Mutating a nanobody against a T9SS type A sorting domain-containing protein

The target is a T9SS type A sorting domain-containing protein from a Rhodothermaceae bacterium.

Target sequence: MRGARTSIQRDPAEIPNGFTLSQNYPNPFNPQTKIEFEMKDGGFAKLKVYDVLGREVATLVDEHLAAGKYTATFNAANTLASGTYVYQLEVAGHRLSGKMMLVK

Starting nanobody, numbered sequentially along the chain: EVQLVESGGGLVQPGGSLRLSCAASGFTVDDYDMSWVRQAPGKGLEWVSYIDVEFGLPNYADSVKGRFTISRDNSKNTLYLQMNSLRAEDTASYYCARFDFSELLFDVWGQGTLVTVSS

The two are predicted to dock like this:
Amino acid sequence: MRGARTSIQRDPAEIPNGFTLSQNYPNPFNPQTKIEFEMKDGGFAKLKVYDVLGREVATLVDEHLAAGKYTATFNAANTLASGTYVYQLEVAGHRLSGKMMLVK
Amino acid sequence: EVQLVESGGGLVQPGGSLRLSCAASGFTVDDYDMSWVRQAPGKGLEWVSYIDVEFGLPNYADSVKGRFTISRDNSKNTLYLQMNSLRAEDTASYYCARFDFSELLFDVWGQGTLVTVSS
């Protein structure tokens, strides 16, 4: 049984120089978008999506990851309204955020 | 010195219309994401509408889509909420709020304006 569909892929080629969180693409999106991030060191990574009132609507990543480049896929559940959403990566003491627009 | 002041609330019959205003001082409304949020008596906060400076598209809660319109007037530094086809369930205090993306919260709130929809 699934709600919002998420998946993550690792790009194996190079170890990044730092921790980054990219703007999602496409944006606006319906219902799928991709979020790239980089980790220069391995660690426990959390990538979550929130509405503008701060309520969590999805968890995209919640696991240990090796250093590398990653792409997370967010599929918005049919129950989510069109609007602005915030995605936040927490890893190794870093907190990085972006915003994205769901347009149904 | 940053302030938001709502006005335009009042008593209105079902099916009626009101326009709420939110005058800003200490900042430019066009530079920030802005929102209308409401609180019905005895209830929690409900997001109503949101306008994003980056993407430029207004957003509405499903409960108000097609009836409410958010807009801005650059010359008056004012945010508006046009409310049409009002229903009893729209009765609430309406707040204008500025979103602080760096803190992921609304950092400036008005005092609210009461809208009562009753026959």

All structures and changes in binding described here are computed predictions that no measurement has confirmed.

Round 1. The starting nanobody receives D30S in CDR1 and L104I in CDR3. It has no reliable placement on the target, so neither old residue has contacts to describe. The variant is predicted to be a better binder and becomes the template, the best design so far, on which new mutations are made. Binder I104 lies against target strand residues Y50, V86 and Q88, while binder S30 makes no lasting contact. A branched hydrocarbon plausibly suits this largely nonpolar patch, though the effects of the two mutations cannot be separated.

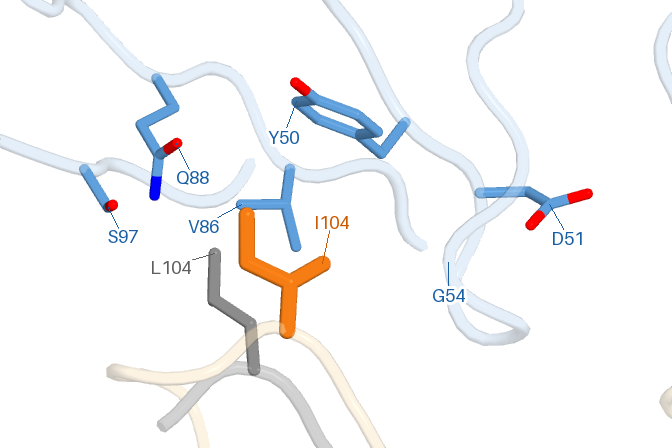
Binder L104I near target Y50, V86 and Q88, with the old side chain gray, the new one orange and target residues blue. Dashes in these pictures mark polar contacts in a single prediction; the text counts only contacts that most of the models share.

Round 2. F101T replaces a CDR3 phenylalanine that rests on target S97, G98 and K99. The prediction is that this variant binds more tightly than the template, and it is carried forward. Binder T101 contacts target V86 and K99. Elsewhere, binder D33 settles against target K99, and binder S102 gains a backbone hydrogen bond to target Q88. The smaller side chain probably lets the loop sit closer to the target's strands.

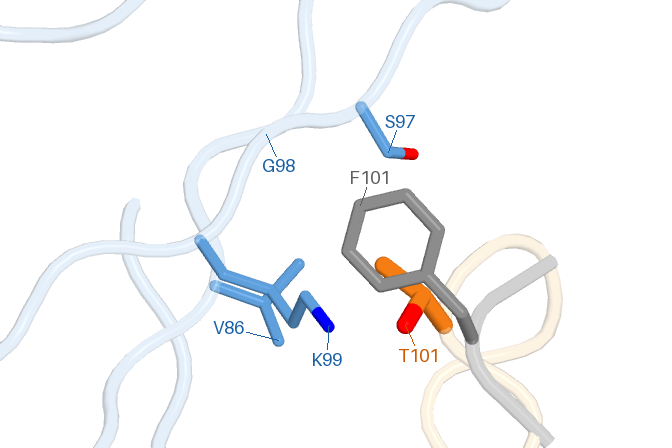
Binder F101T beside target V86, S97, G98 and K99.

Round 3. E54F in CDR2 and E103V in CDR3 exchange two acids for hydrophobic residues. Binder E54 only grazes target Q23 and K99, whereas binder E103 forms a salt bridge with target R95. If both mutations are made, binding is expected to be severely compromised, so the template stays. Neither new residue holds a contact with the target. Losing the salt bridge is a likely cost, but position 54 may contribute too.

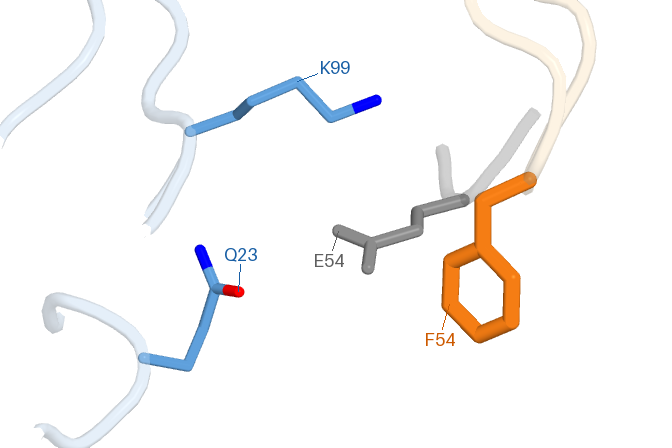
Binder E54F with target Q23 and K99.

Round 4. I104Y and F106Y put two tyrosines into CDR3. In the template, I104 touches target Y50, V86 and Q88, and F106 touches target V52. For predicted binding, the pair is very harmful and is dropped. Binder Y106 still meets target V52, but Y104 now lies on target V86, S97 and G98. The framework gains contacts, from V37 to target L53, from L45 to target R55 by a backbone hydrogen bond, and from D62 to target A81. Meanwhile binder F99 leaves target V52, T101 leaves target V86, and S102 loses its bond to target Q88. The larger, more polar rings seem to shift the whole binder, and the new contacts apparently do not make up for unseating CDR3.

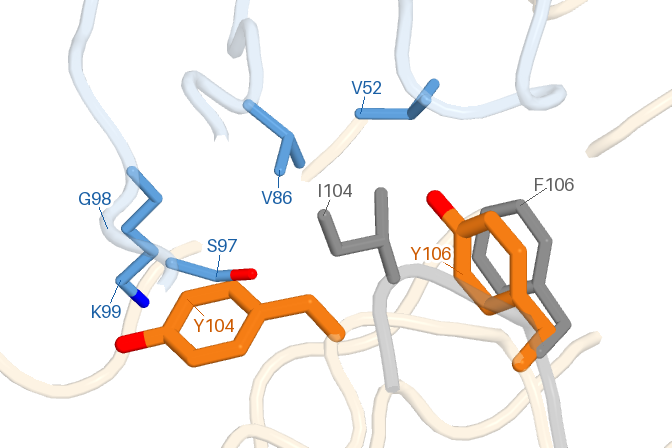
Binder I104Y and F106Y near target V52, V86, S97 and G98, with the old binder laid onto the new pose.

Round 5. S102R is combined with F106W. Binder S102 makes backbone hydrogen bonds to target Q88 and R95, and F106 rests against target V52. Should both be made, recognition of the target is predicted to deteriorate sharply, and neither is kept. R102 retains the bond to target Q88 but not to R95, and W106 still reaches target V52. Binder N59 loses a hydrogen bond to target T84, and binder T101 parts from target K99. Either a positive charge near target R95 or the bulk of tryptophan could be responsible.

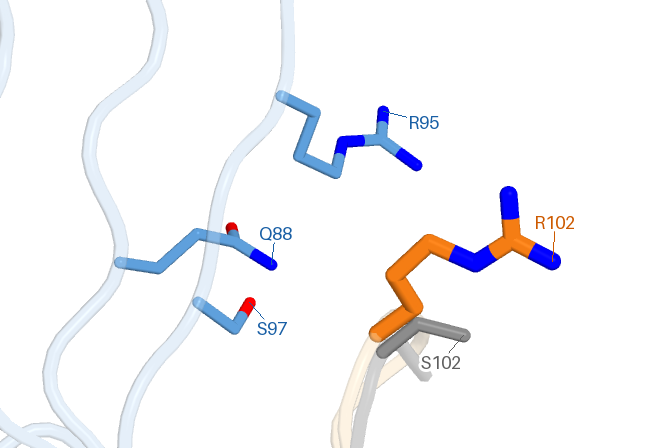
Binder S102R beside target Q88, R95 and S97.

Round 6. D33W in CDR1 comes with F106R. Binder D33 lies against target K99 and forms a salt bridge with it, while F106 covers target V52. The variant is computed to be a far worse binder than the template and is set aside. It cannot be placed on the target with confidence. Removing a charge pair and putting a charge beside a valine are both plausible causes.

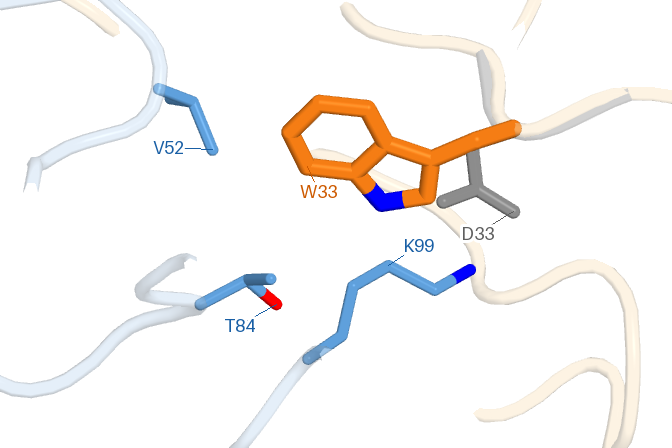
Binder D33W near target V52, T84 and K99, with the variant laid onto the earlier design's pose.

Round 7. F106W is now made by itself, enlarging the binder ring that touches target V52. Taken alone, it is expected to leave the nanobody binding far less tightly, so phenylalanine stays. No reliable pose emerges, which suggests that the site accommodates an indole poorly. This mutation could account for the result of round 5, leaving the effect of S102R unknown.

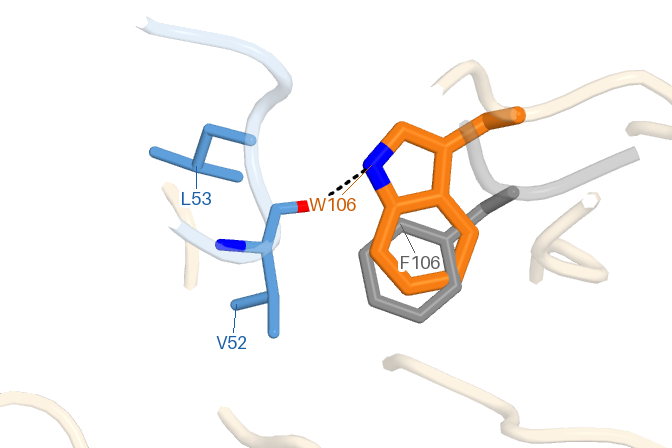
Binder F106W with target V52 and L53.

Round 8. D52N in CDR2 is paired with F99Y in CDR3. Binder D52 forms a salt bridge with target K99, and binder F99 sits on target V52 and V86. With these mutations, modelled binding is compromised, and the template is unchanged. Binder N52 only brushes target T84 and K99, while binder E54 takes up a salt bridge to that lysine. Y99 keeps the old ring's contacts and adds a hydrogen bond to the backbone of target V52. The lost charge at binder position 52 may outweigh these gains, although burying a hydroxyl could also carry a cost.

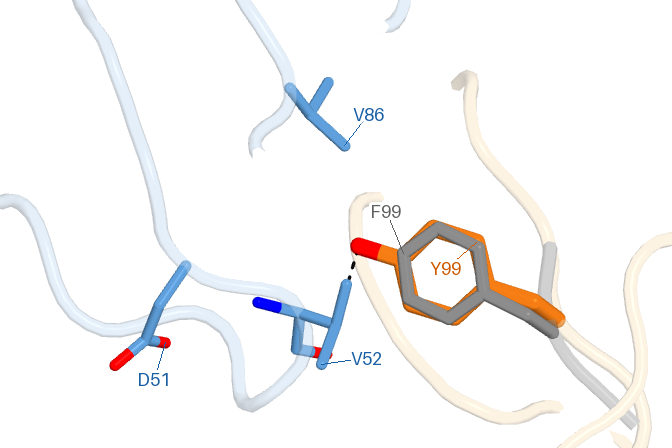
Binder F99Y beside target D51, V52 and V86.

Round 9. I104Q puts an amide in place of the binder isoleucine lying on target Y50, V86 and Q88. The mutation is predicted to be very harmful to binding and is not kept. The variant has no dependable pose. Together with rounds 1 and 4, this suggests that the patch prefers a compact hydrophobic residue shaped like isoleucine.

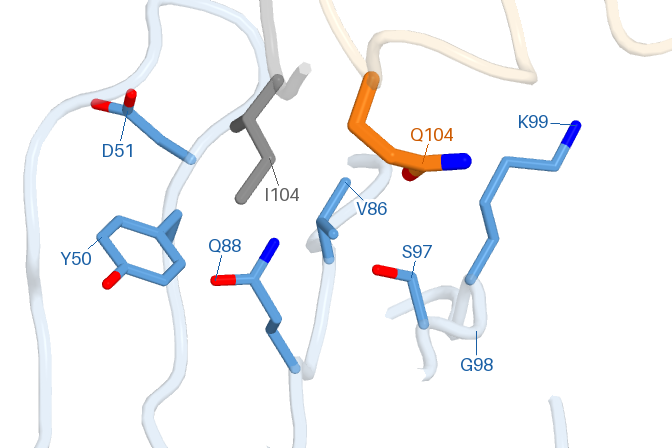
Binder I104Q among target Y50, V86 and Q88.

Round 10. E54I changes the CDR2 glutamate that lightly touches target Q23 and K99. Should it be made, recognition is expected to deteriorate, so glutamate remains. Binder I54 finds no stable partner on the target. So faint an original contact explains little, but the acid may help through longer-range attraction to target K99, which would also fit round 3.

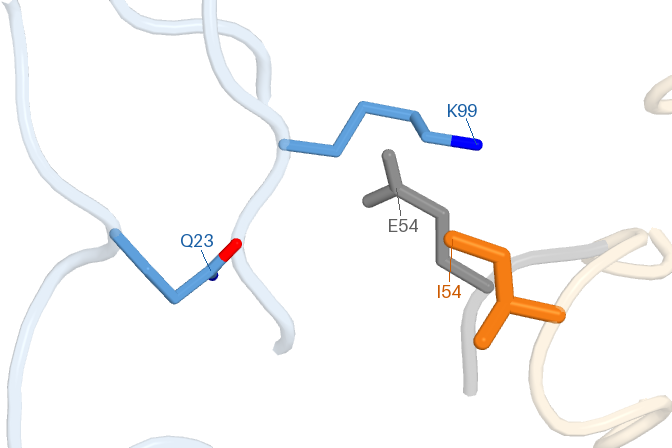
Binder E54I with target Q23 and K99.

Round 11. L57I in CDR2 accompanies T101R in CDR3. Binder L57 just reaches target M101, and binder T101 sits against target V86 and K99. The variant is predicted to be a far worse binder than the template and is discarded. Its position on the target is uncertain. A long cation beside target K99 is the likelier cause, in keeping with the preference for a small residue in round 2, but L57I is not tested separately.

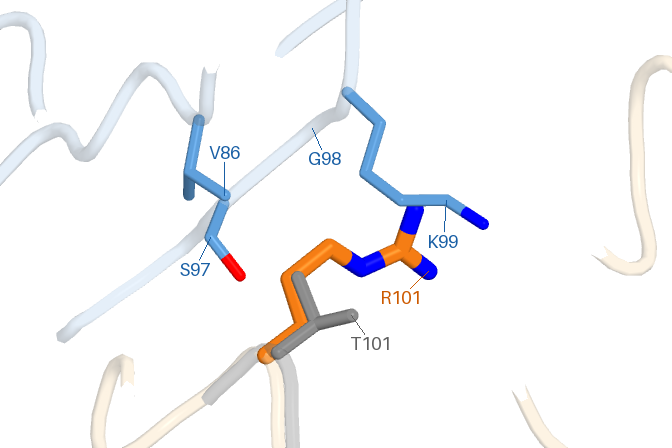
Binder T101R beside target V86, S97, G98 and K99.

Round 12. F106G removes the binder side chain that covers target V52. This variant is modelled as binding far less tightly than the template, which stays in place. No convincing complex is found. Glycine presumably gives up the hydrophobic contact and loosens CDR3. Since tryptophan also fares badly, the site appears to need a ring of about phenylalanine's size.

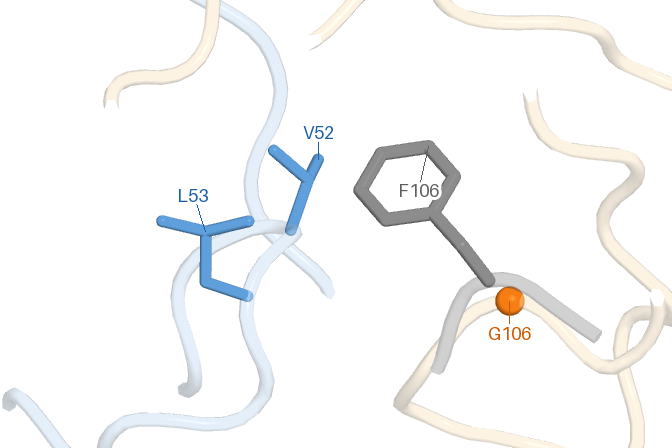
Binder F106G with target V52 and L53.

Round 13. D33K reverses the charge of the CDR1 aspartate paired with target K99. If it is made, predicted binding is badly compromised, so aspartate is retained. The variant lacks a trustworthy pose. Attraction has probably turned into repulsion between two lysines, and a need for an acid here would fit round 6 as well.

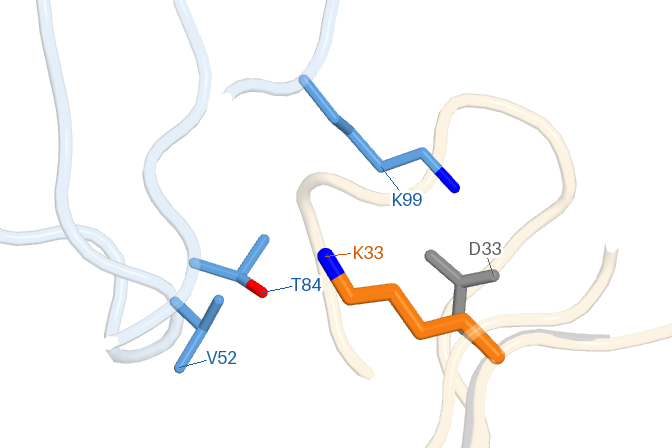
Binder D33K near target V52, T84 and K99, with the variant laid onto the earlier design's pose.

Round 14. N59K alters a CDR2 asparagine that lies against target G83 and M101 and hydrogen bonds to target T84. For computed binding, the mutation is very harmful, and it is dropped. Binder K59 still touches target G83 and M101, but the hydrogen bond is gone. The short amide seems to supply a geometry that lysine cannot match, and added positive charge may be unwelcome on a face that carries target K99.

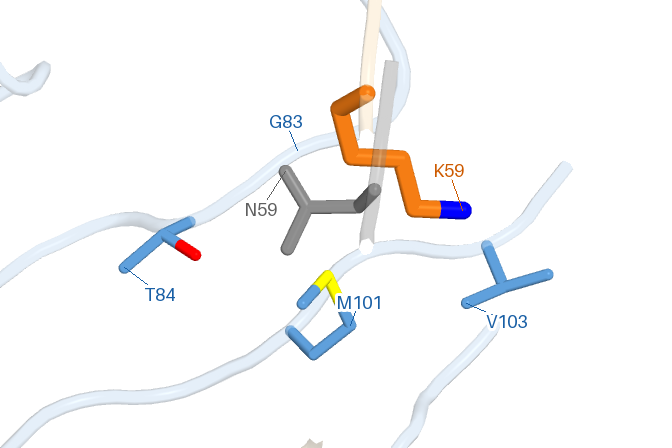
Binder N59K beside target G83, T84 and M101.

Round 15. S102M replaces the CDR3 serine that makes backbone hydrogen bonds to target Q88 and R95. With this mutation, recognition is predicted to improve, and the variant becomes the template. Binder M102 keeps the bond to target Q88 and trades the other for packing against target R95. A backbone bond can survive a change of side chain, and flexible methionine probably adds useful contact along the arginine's hydrocarbon stem.

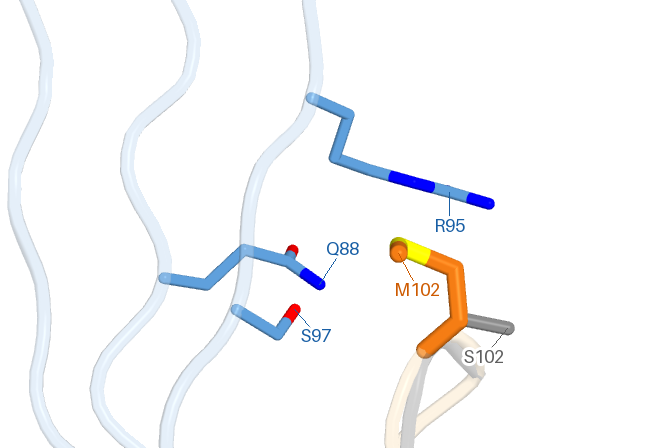
Binder S102M beside target Q88, R95 and S97.

Round 16. F55Y adds a hydroxyl to a CDR2 ring that rests on target Q23. The variant is predicted to be about as good a binder as the template, which is therefore left as it is. Binder Y55 only skims target Q23. That this contact can fade at no evident cost suggests that it contributes little.

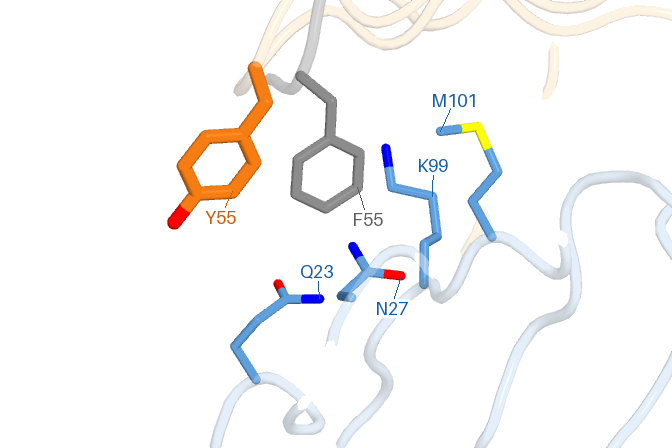
Binder F55Y near target Q23, N27, K99 and M101.

Round 17. Y50M changes the binder's own Y50, a CDR2 residue in contact with target V52 and T84. Taken alone, this mutation is expected to give tighter binding, and it joins the template. Binder M50 touches the same residues, so the contacts do not explain the gain. A flexible, nonpolar chain may simply fit there more easily than a rigid phenol.

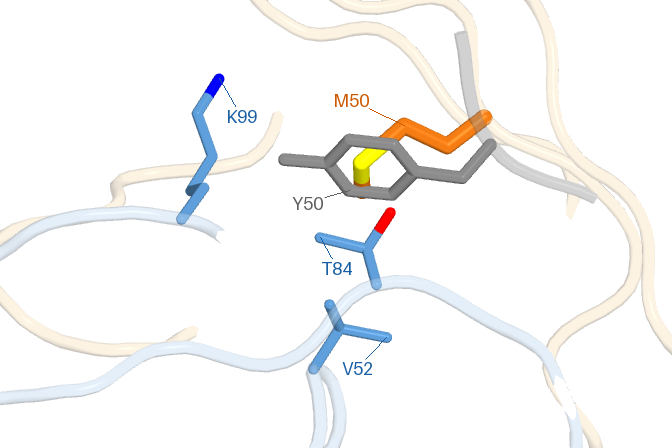
Binder Y50M beside target V52, T84 and K99.

Round 18. F55S and L57M are made together in CDR2. In the current template, F55 lies against target Q23, K99 and M101, while L57 has no persistent contact. If both are made, modelled binding is improved, and both are kept. Binder S55 scarcely reaches target M101, but M57 settles on target P28 and M101, and framework D62 gains contact with target S82. The longer reach of methionine may more than replace the lost ring, though neither mutation can be credited alone.

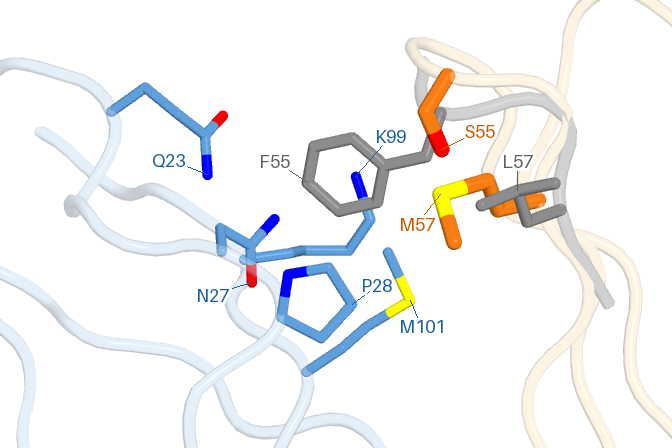
Binder F55S and L57M near target Q23, P28, K99 and M101.

The best design overall carries D30S, Y50M, F55S, L57M, F101T, S102M and L104I. It is predicted to bind far better than the starting nanobody, and its interface is modelled with confidence.

Final sequence: EVQLVESGGGLVQPGGSLRLSCAASGFTVSDYDMSWVRQAPGKGLEWVSMIDVESGMPNYADSVKGRFTISRDNSKNTLYLQMNSLRAEDTASYYCARFDTMEILFDVWGQGTLVTVSS

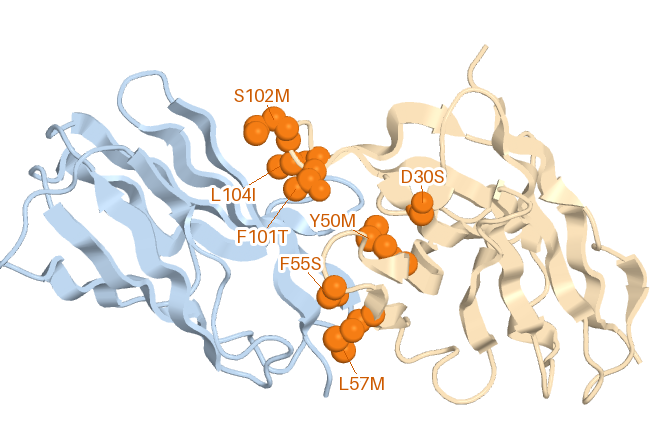
The final complex, with the target pale blue, the binder pale orange and side chains that differ from the start as orange spheres.

The predictions favor a binder that covers the target's nonpolar surface around V52 and V86 with closely fitted side chains. Binder I104 sits on target Y50, V86 and Q88, binder F106 on target V52 and L53, and binder F99 on target V52, V86 and K99. Methionine is preferred to tyrosine at binder position 50. Framework L45 and W47 extend this hydrophobic surface, although they are never mutated.

Around that core, the predictions favor acids facing the target's basic residues: binder D33 and D52 pair with target K99, with E54 nearby, and binder E103 pairs with target R95. They also favor a small residue such as threonine at binder position 101, methionine at 102 against target R95, and asparagine at 59 for its hydrogen bond to target T84. At the edge, binder position 55 tolerates change, and serine there does well together with methionine at 57.

The changes to avoid, according to these predictions, are lysine at binder position 33 or 59, a hydrophobic replacement for E54, a polar residue at 104, and a much larger or smaller residue at 106. Arginine at 101 and loss of the acids at 52 and 103 are also suspect, though they are seen only alongside other mutations. Extra contacts elsewhere are unlikely to help if they pull CDR3 away from the target's strands.